# A minibinder against a Methanobacterium Holliday junction resolvase

This site asks a binder to cover a greasy helical patch while accommodating the acidic, basic and polar groups around it. The target is a Holliday junction resolvase from Methanobacterium, possibly a single domain of it, and the binder has 83 residues. All structures and binding effects here are predictions, not measurements, and may be mistaken.

Target sequence: MRKKIFENSGSADKIHDELIRSVVTQLEGKGFMVRANHIHHPNGTPRTVKGYTPDIHAFKNLKEIIIEVETCKTIHSDNLLKWRRFSFNNGRRFWLVVPPCCKESAEMKKEVFNLPMEVYCSNLNGKLDKVNV

Starting binder: QQKQQLLQVLLNIIRQLKRLFKVFIRLLKSGNPDNIIEFLKVVKEFFKSISRELIEIFEELFEDDDDYRYRRRRDDEEEEDDR

Predicted complex (target, then binder):
């Protein structure tokens, strides 16, 4: 018998993918052209940035945004090098999107590691909003 | 150059420590134990990050130092052997 929590990589991947879908839908509703990883989006996957593929790439009116989605299970994974490379890229904004339940963890990591990323919250049903710093 | 690089790494570590301490004090004032547990996870990530940086710098220092000593010793041996 498999413990659901111990093997929740499938469950965590499902929640991660569903959060990506939610963010993509919200951005498309705001007029962004998006590419997305993991969800088989019709526009294809984003191009790599400094050795990593972002979860979402969004473009509107010369505004270009790279987006990573973390769940509360993945927020403390070994992500710092990737986030740093996305934070210091030429000409593109970097958003970290997390569920509301771990927004404080994201803000702690942004502050402690001095990352110029923007932190946003979203749940599976919408409400993509910037976290005030 | 390697001394300048080490100084910058140490200064960055000090800056990160200051930010870590500021976050810690803010969490103590809040009194929320769930945030303290999350902060301890960030402390673990912090030590992992600086440990990697320090190891890389020390390896560069030892590599350059070995290269320098090997070259200097060889020159000395050539001079003594000629006598």
């Amino acid at each position: 018998m498999r413990k659901k929590i111990f093997e929740n990589s499938g469950s965590a991947d499902k929640i991660h993918d569903e959060l990506i879908r939610s963010v993509v839908t919200q951005l498309e509703g705001k007029g962004f052209m998006v590419r997305a990883n993991h969800i088989h989006h019709p526009n294809g996957t984003p191009r790599t940035v400094k050795g990593y593929t972002p979860d979402i790439h969004a473009f509107k009116n010369l505004k270009e945004i790279i987006i990573e989605v973390e769940t509360c299970k993945t927020i403390h994974s070994d992500n710092l090098l990737k986030w740093r490379r996305f934070s210091f890229n030429n000409g593109r904004r970097f958003w970290l999107v997390v569920p509301p339940c771990c927004k404080e963890s994201a803000e702690m990591k942004k502050e402690v590691f001095n990352l110029p990323m923007e932190v946003y919250c979203s749940n599976l049903n919408g409400k993509l909003d910037k976290v005030n710093v | 150059q390697q001394k300048q690089q080490l100084l910058q790494v140490l200064l960055n570590i000090i800056r990160q420590l200051k930010r870590l301490f500021k976050v810690f004090i803010r969490l103590l004032k809040s009194g929320n134990p769930d945030n303290i547990i999350e902060f301890l996870k960030v402390v673990k990530e912090f030590f992992k990050s600086i440990s990697r940086e320090l190891i890389e710098i020390f390896e560069e220092l030892f590599e350059d130092d070995d290269d320098y000593r090997y070259r200097r010793r060889r020159d000395d041996e050539e001079e003594e052997d000629d006598r």

Binder helices 1 and 2 lie across the target's Met108, Val112 and Phe113, with target His76, Glu104, Lys109 and Glu111 at the margins. Each variant is built on the incumbent, the best design so far, and compared with it.

## Both helices across the patch

The first variant combines Arg19Gln in helix 1 with Glu38Phe, Phe39Tyr and Lys41Arg in helix 2. Arg19 hydrogen-bonds to the target backbone at Glu111 and Val112, Glu38 bonds to target His76 and Ser105, and Phe39 and Lys41 touch target Met108 and His76 respectively. The set is predicted to reduce affinity sharply. No reliable pose emerges, and no single substitution can be blamed.

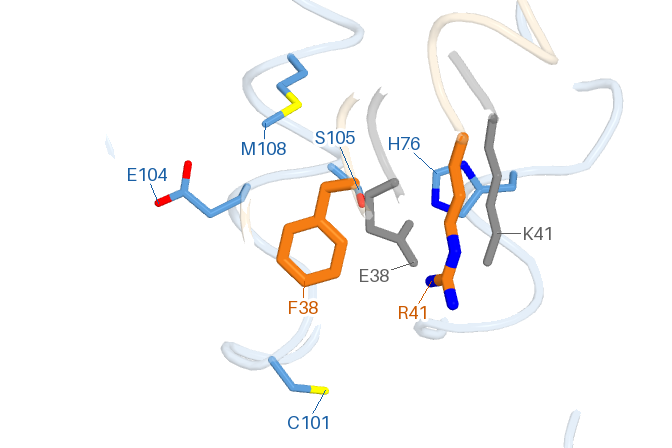
Glu38Phe and Lys41Arg near target His76, Ser105 and Met108, with old side chains gray, new ones orange and target residues blue. Only one of the repeated predictions is pictured each time, with dashes for its possible hydrogen bonds; only those that persist from model to model count as bonds in the text.

Leu20Gly removes a helix 1 side chain that rests against target Val112. Following this substitution, predicted binding is greatly reduced. Glycine hardly reaches the valine, and probably costs both hydrophobic burial and helix stability.

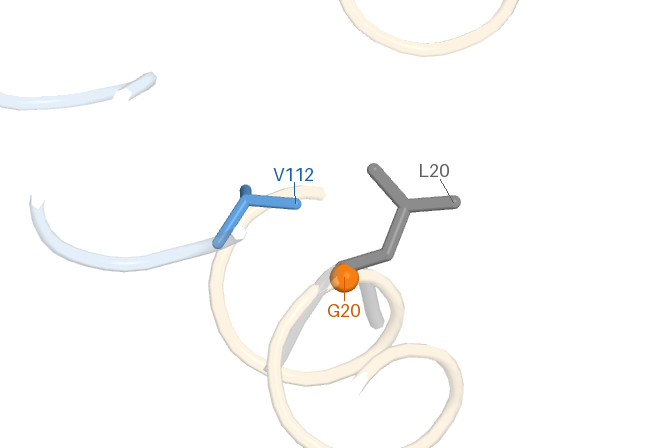
Leu20Gly beside target Val112.

## Helix 2 and the target's His76 loop

Lys41His replaces a lysine lying against target His76. Modelled in complex, this variant is seemingly a weaker binder. His41 keeps the contact and a few others form nearby, but binder Glu45 loses its hold on His76, including a hydrogen bond. That indirect loss may explain the decline.

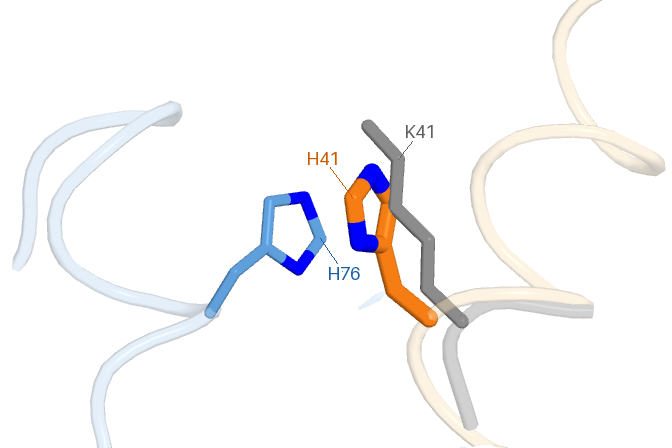
Lys41His beside target His76.

Glu45His changes that glutamate itself, which bonds to target His76 and forms a salt bridge with target Lys109. Under this substitution, the interface is expected to become much weaker. The binder cannot be placed with confidence, plausibly because histidine has neither the charge nor the shape to serve both partners.

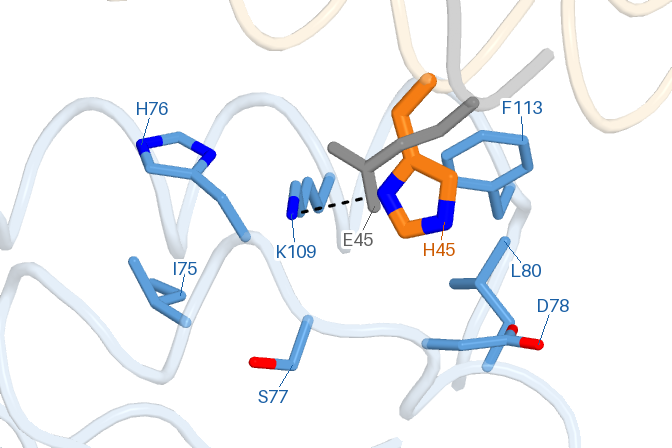
Glu45His among target His76, Lys109 and Phe113.

Next come Arg19Tyr, Glu38Tyr, Lys41Asn and Lys48Tyr. Arg19 holds the target backbone, Glu38 and Lys41 meet target His76, and Lys48 grazes target Asp78. This binder is a far weaker predicted hit than the incumbent. Its pose is uncertain; losing the arginine's hydrogen bonds is one possible cause among several.

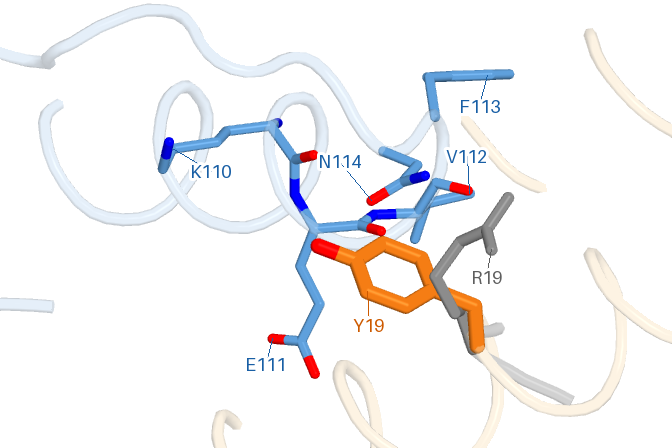
Arg19Tyr, overlaid on the incumbent's pose, near target Glu111, Val112 and Asn114.

## Polar positions along helix 2

Glu38Lys reverses the charge of a residue hydrogen-bonded to target His76 and Ser105. It is predicted to enhance affinity, and the variant becomes the incumbent. Lys38 forms a salt bridge with target Glu104, bonds to the backbone of target Cys101 and lies along target Met108. Lysine probably suits this spot because its tip complements the nearby acid while its methylene chain covers the methionine.

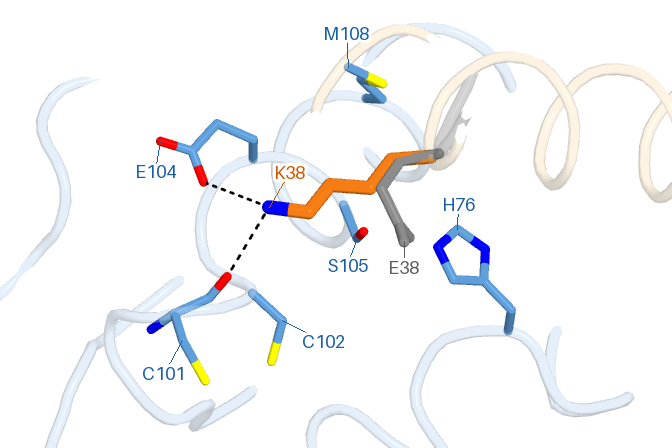
Glu38Lys among target His76, Cys101, Glu104, Ser105 and Met108.

Glu45Ala truncates the side chain that engages target His76, Lys109 and Phe113. Following the substitution, computed binding is reduced. Alanine only brushes the target, and a new contact between binder Gln16 and target Phe113 apparently cannot replace the hydrogen bond and salt bridge.

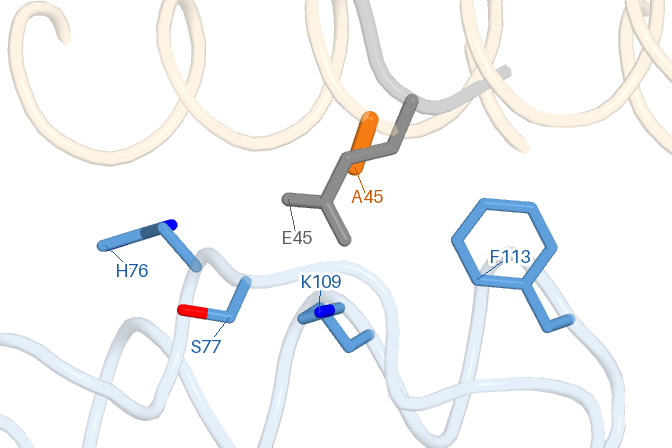
Glu45Ala near target His76, Lys109 and Phe113.

Asn35Ser shortens a residue touching target Glu104 and Met108. The modelled variant seems no different as a binder and is not retained. Ser35 hydrogen-bonds to Glu104 while binder Lys38 loses its bond to target Cys101, so gain and loss may cancel.

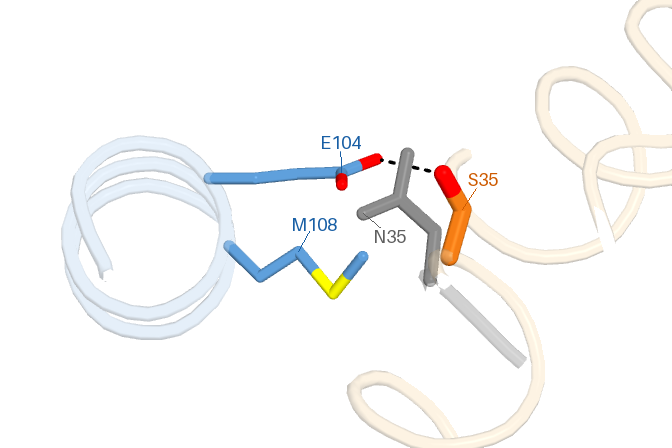
Asn35Ser beside target Glu104 and Met108.

## The Arg84 edge and the hydrophobic center

Gln16Glu, Asn35Ser, Lys41His and Ser49Asp arrive together. Gln16 lightly touches target Arg84, Val112 and Phe113, Ser49 skims the same phenylalanine, and Asn35 and Lys41 meet target Glu104 and His76 respectively. Under these substitutions, the interface is expected to become stronger, and all four pass into the new incumbent.

Glu16 and Asp49 both form salt bridges with target Arg84, and touch target Phe113 and Leu80 respectively. Ser35 again bonds to target Glu104, and this time binder Glu45 keeps its hydrogen bond despite His41. Since Asn35Ser alone is neutral and Lys41His alone unfavorable, the two acids are the likeliest source of the gain, though neither is tested separately.

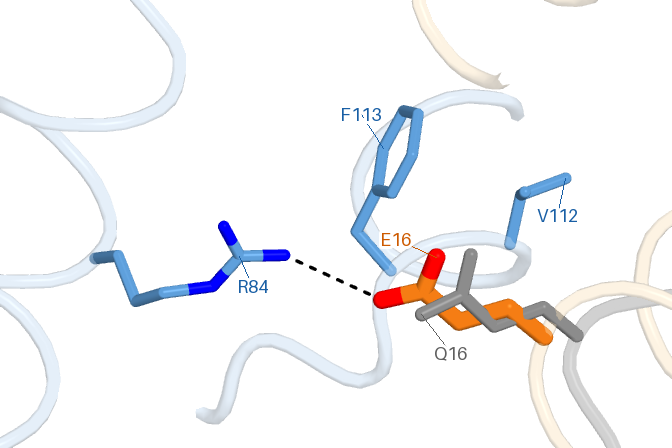
Gln16Glu near target Arg84, Val112 and Phe113.

Val23Leu enlarges a helix 1 residue nestled among target Met108, Glu111 and Val112. The resulting binder is a much weaker predicted hit. Leu23 keeps only the Glu111 contact, and the salt bridge from binder Glu16 to target Arg84 disappears. The longer side chain probably fits poorly and disturbs the seating of the helix.

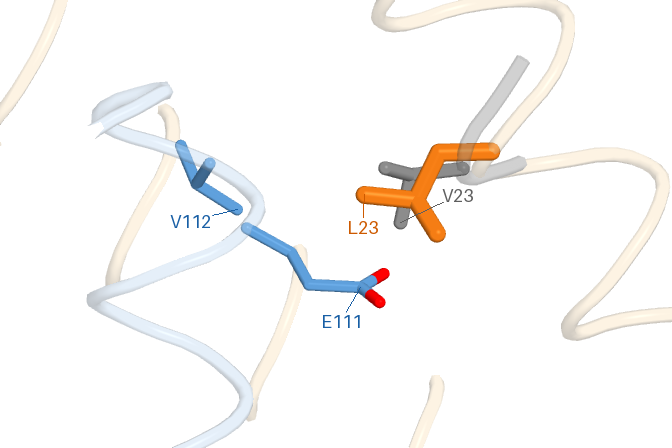
Val23Leu near target Glu111 and Val112, with the incumbent overlaid on the new pose.

Arg19Lys, Lys38Tyr, Phe39Val and Glu45Lys alter residues that hold, in turn, the target's backbone, Glu104, Met108 and Lys109. Together they are predicted to reduce affinity severely. No dependable pose is found. Both salt bridges lose their binder charges, and Lys45 would face another lysine, but the individual costs are unknown.

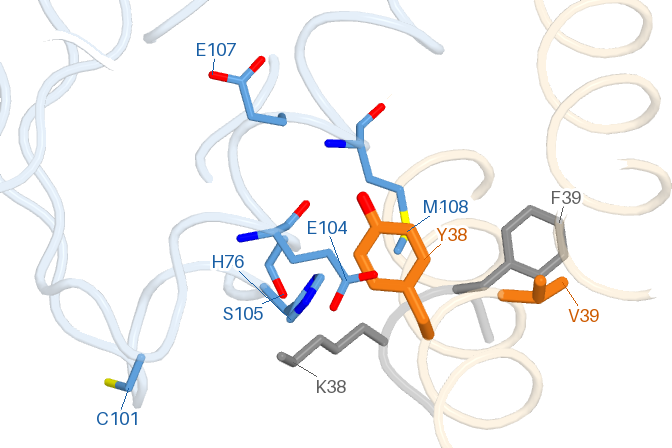
Lys38Tyr and Phe39Val, overlaid on the incumbent's pose, near target Glu104 and Met108.

Another variant joins Val23Leu, Lys38Asn, Glu45Ala and Asp64Gly. Val23 sits against the patch, Lys38 and Glu45 pair with target Glu104 and Lys109, and Asp64, in a binder loop, has no lasting contact. Following these substitutions, modelled binding is greatly reduced. The binder shifts, and Asn38 and Ala45 offer no salt bridges. Leu23 again touches only target Glu111 and binder Glu16 again releases target Arg84, consistent with a poor fit for leucine.

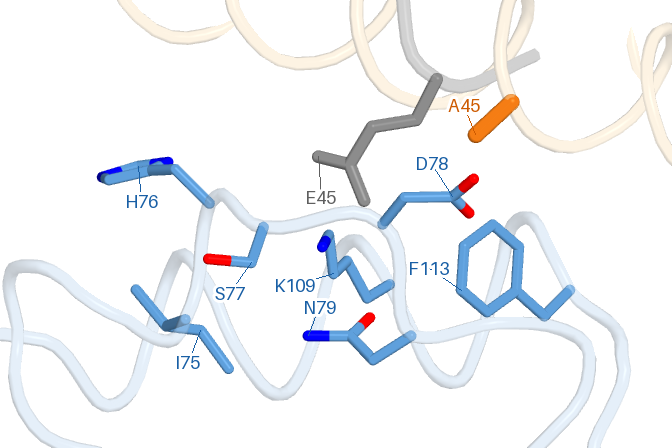
Glu45Ala near target His76, Lys109 and Phe113.

## Around the target's Phe113

Phe46Tyr adds a hydroxyl to the helix 2 ring that contacts target Phe113. In the modelled complex, this variant appears to be a far weaker binder. The ring contact survives, but binder Arg19 and Glu45 lose hydrogen bonds to target Glu111 and His76, and binder Asp49 nears the like charge of target Asp78. The hydroxyl may be hard to accommodate, pushing the interface out of alignment.

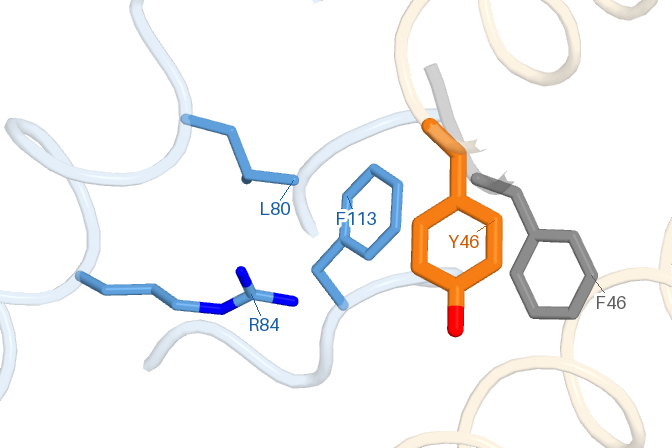
Phe46Tyr among target Leu80, Arg84 and Phe113.

Arg19Glu, Ser35Ile, Glu45Leu and Phe46Val replace residues that engage the target's backbone, Glu104, Lys109 and Phe113 respectively. Under this combination, the interface is expected to become much weaker. Placement is unreliable, so explanations are tentative: isoleucine and leucine cannot make the former polar bonds, and Glu19 would sit near target Glu111.

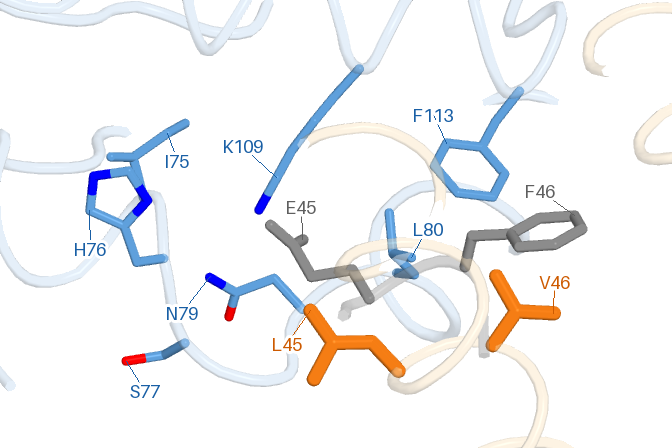
Glu45Leu and Phe46Val near target His76, Lys109 and Phe113.

Arg19Phe, Glu45Asn, Lys48Glu and Asp49His change the backbone-binding arginine and the salt-bridge partners of target Lys109, Asp78 and Arg84. This binder is a far weaker hit in the predictions. It finds no well-defined pose, perhaps because so much charge pairing is removed at once.

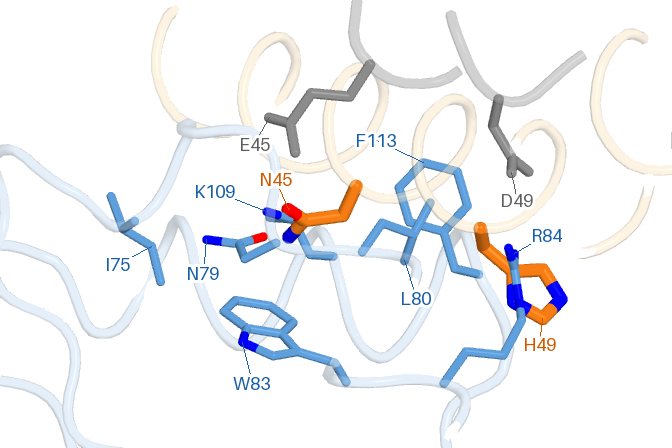
Glu45Asn and Asp49His, overlaid on the incumbent's pose, near target Leu80, Arg84 and Lys109.

## The binder's tail and helical surfaces

Asp82Asn neutralizes a tail residue with no persistent target contact. It is predicted to preserve affinity and is not adopted. Asn82 also stays unengaged, which probably explains the indifference.

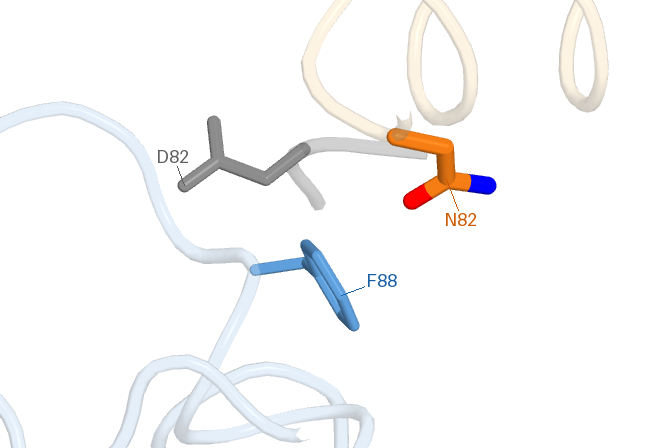
Asp82Asn with target Phe88, the incumbent overlaid on the new pose.

Leu20Arg, Lys38Glu, Phe46Asp and Asp49Glu alter the contacts with target Val112, Glu104, Phe113 and Arg84, in that order. Following these substitutions, computed binding is drastically reduced. No trustworthy pose results. Charges now face the hydrophobic patch and position 38 reverts to an acid, and either could contribute.

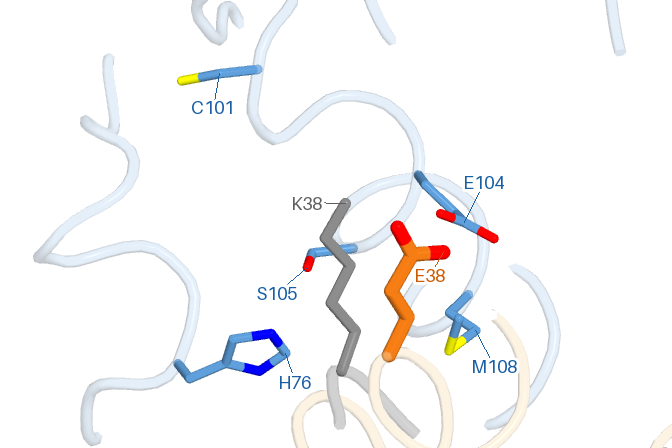
Lys38Glu, overlaid on the incumbent's pose, near target His76, Glu104 and Met108.

Lys44Glu reverses a helix 2 charge that makes no regular contact with the target. As modelled, the variant seems to bind about as well, and the incumbent stands. Glu44 likewise touches nothing steadily, suggesting that charge matters here mainly when it has a nearby partner.

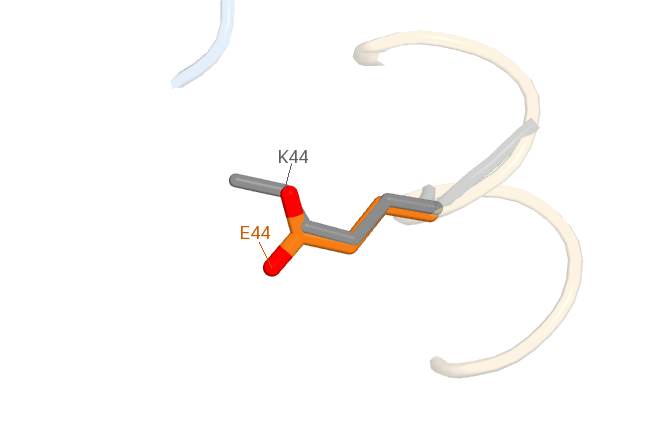
Lys44Glu, with no target residue close enough to draw.

## What the site asks of a binder

The best design carries Gln16Glu, Asn35Ser, Glu38Lys, Lys41His and Ser49Asp. It has a confidently modelled interface and is predicted to bind far better than the starting design.

Final binder: QQKQQLLQVLLNIIRELKRLFKVFIRLLKSGNPDSIIKFLHVVKEFFKDISRELIEIFEELFEDDDDYRYRRRRDDEEEEDDR

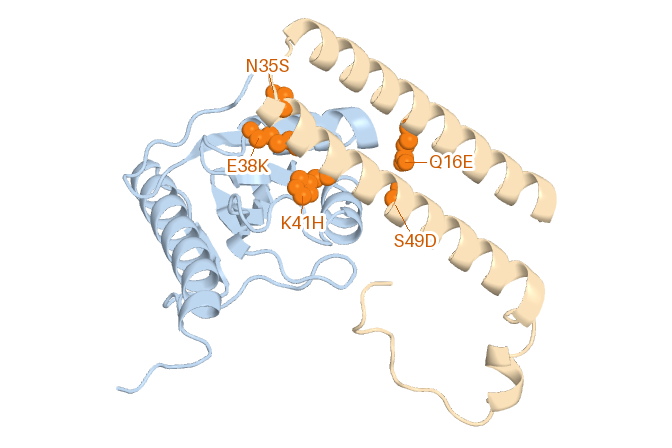
The final complex, with the target pale blue, the binder pale orange and the side chains that differ from the start as orange spheres.

The predictions favor a closely fitted hydrophobic center, in which binder Leu20, Val23, Leu27, Phe39, Val42 and Phe46 cover target Met108, Val112 and Phe113. Position 20 appears to need bulk, position 23 a compact side chain and position 46 a ring without a hydroxyl.

Around that center, they favor complementary charges: binder Lys38 for target Glu104, Glu45 for target Lys109 and His76, and acids at 16 and 49 for target Arg84. Binder Arg26 and Lys48 also pair with target Glu111 and Asp78, though neither is varied alone. Arg19 seems worth keeping for its bonds to the target backbone, but its unfavorable replacements all come alongside other substitutions.

The changes to avoid, on these predictions, are removing the acid at 45, restoring one at 38, and hollowing, crowding or adding polarity to the center. Positions 35, 44 and 82 tolerate the single substitutions tried, with no clear gain.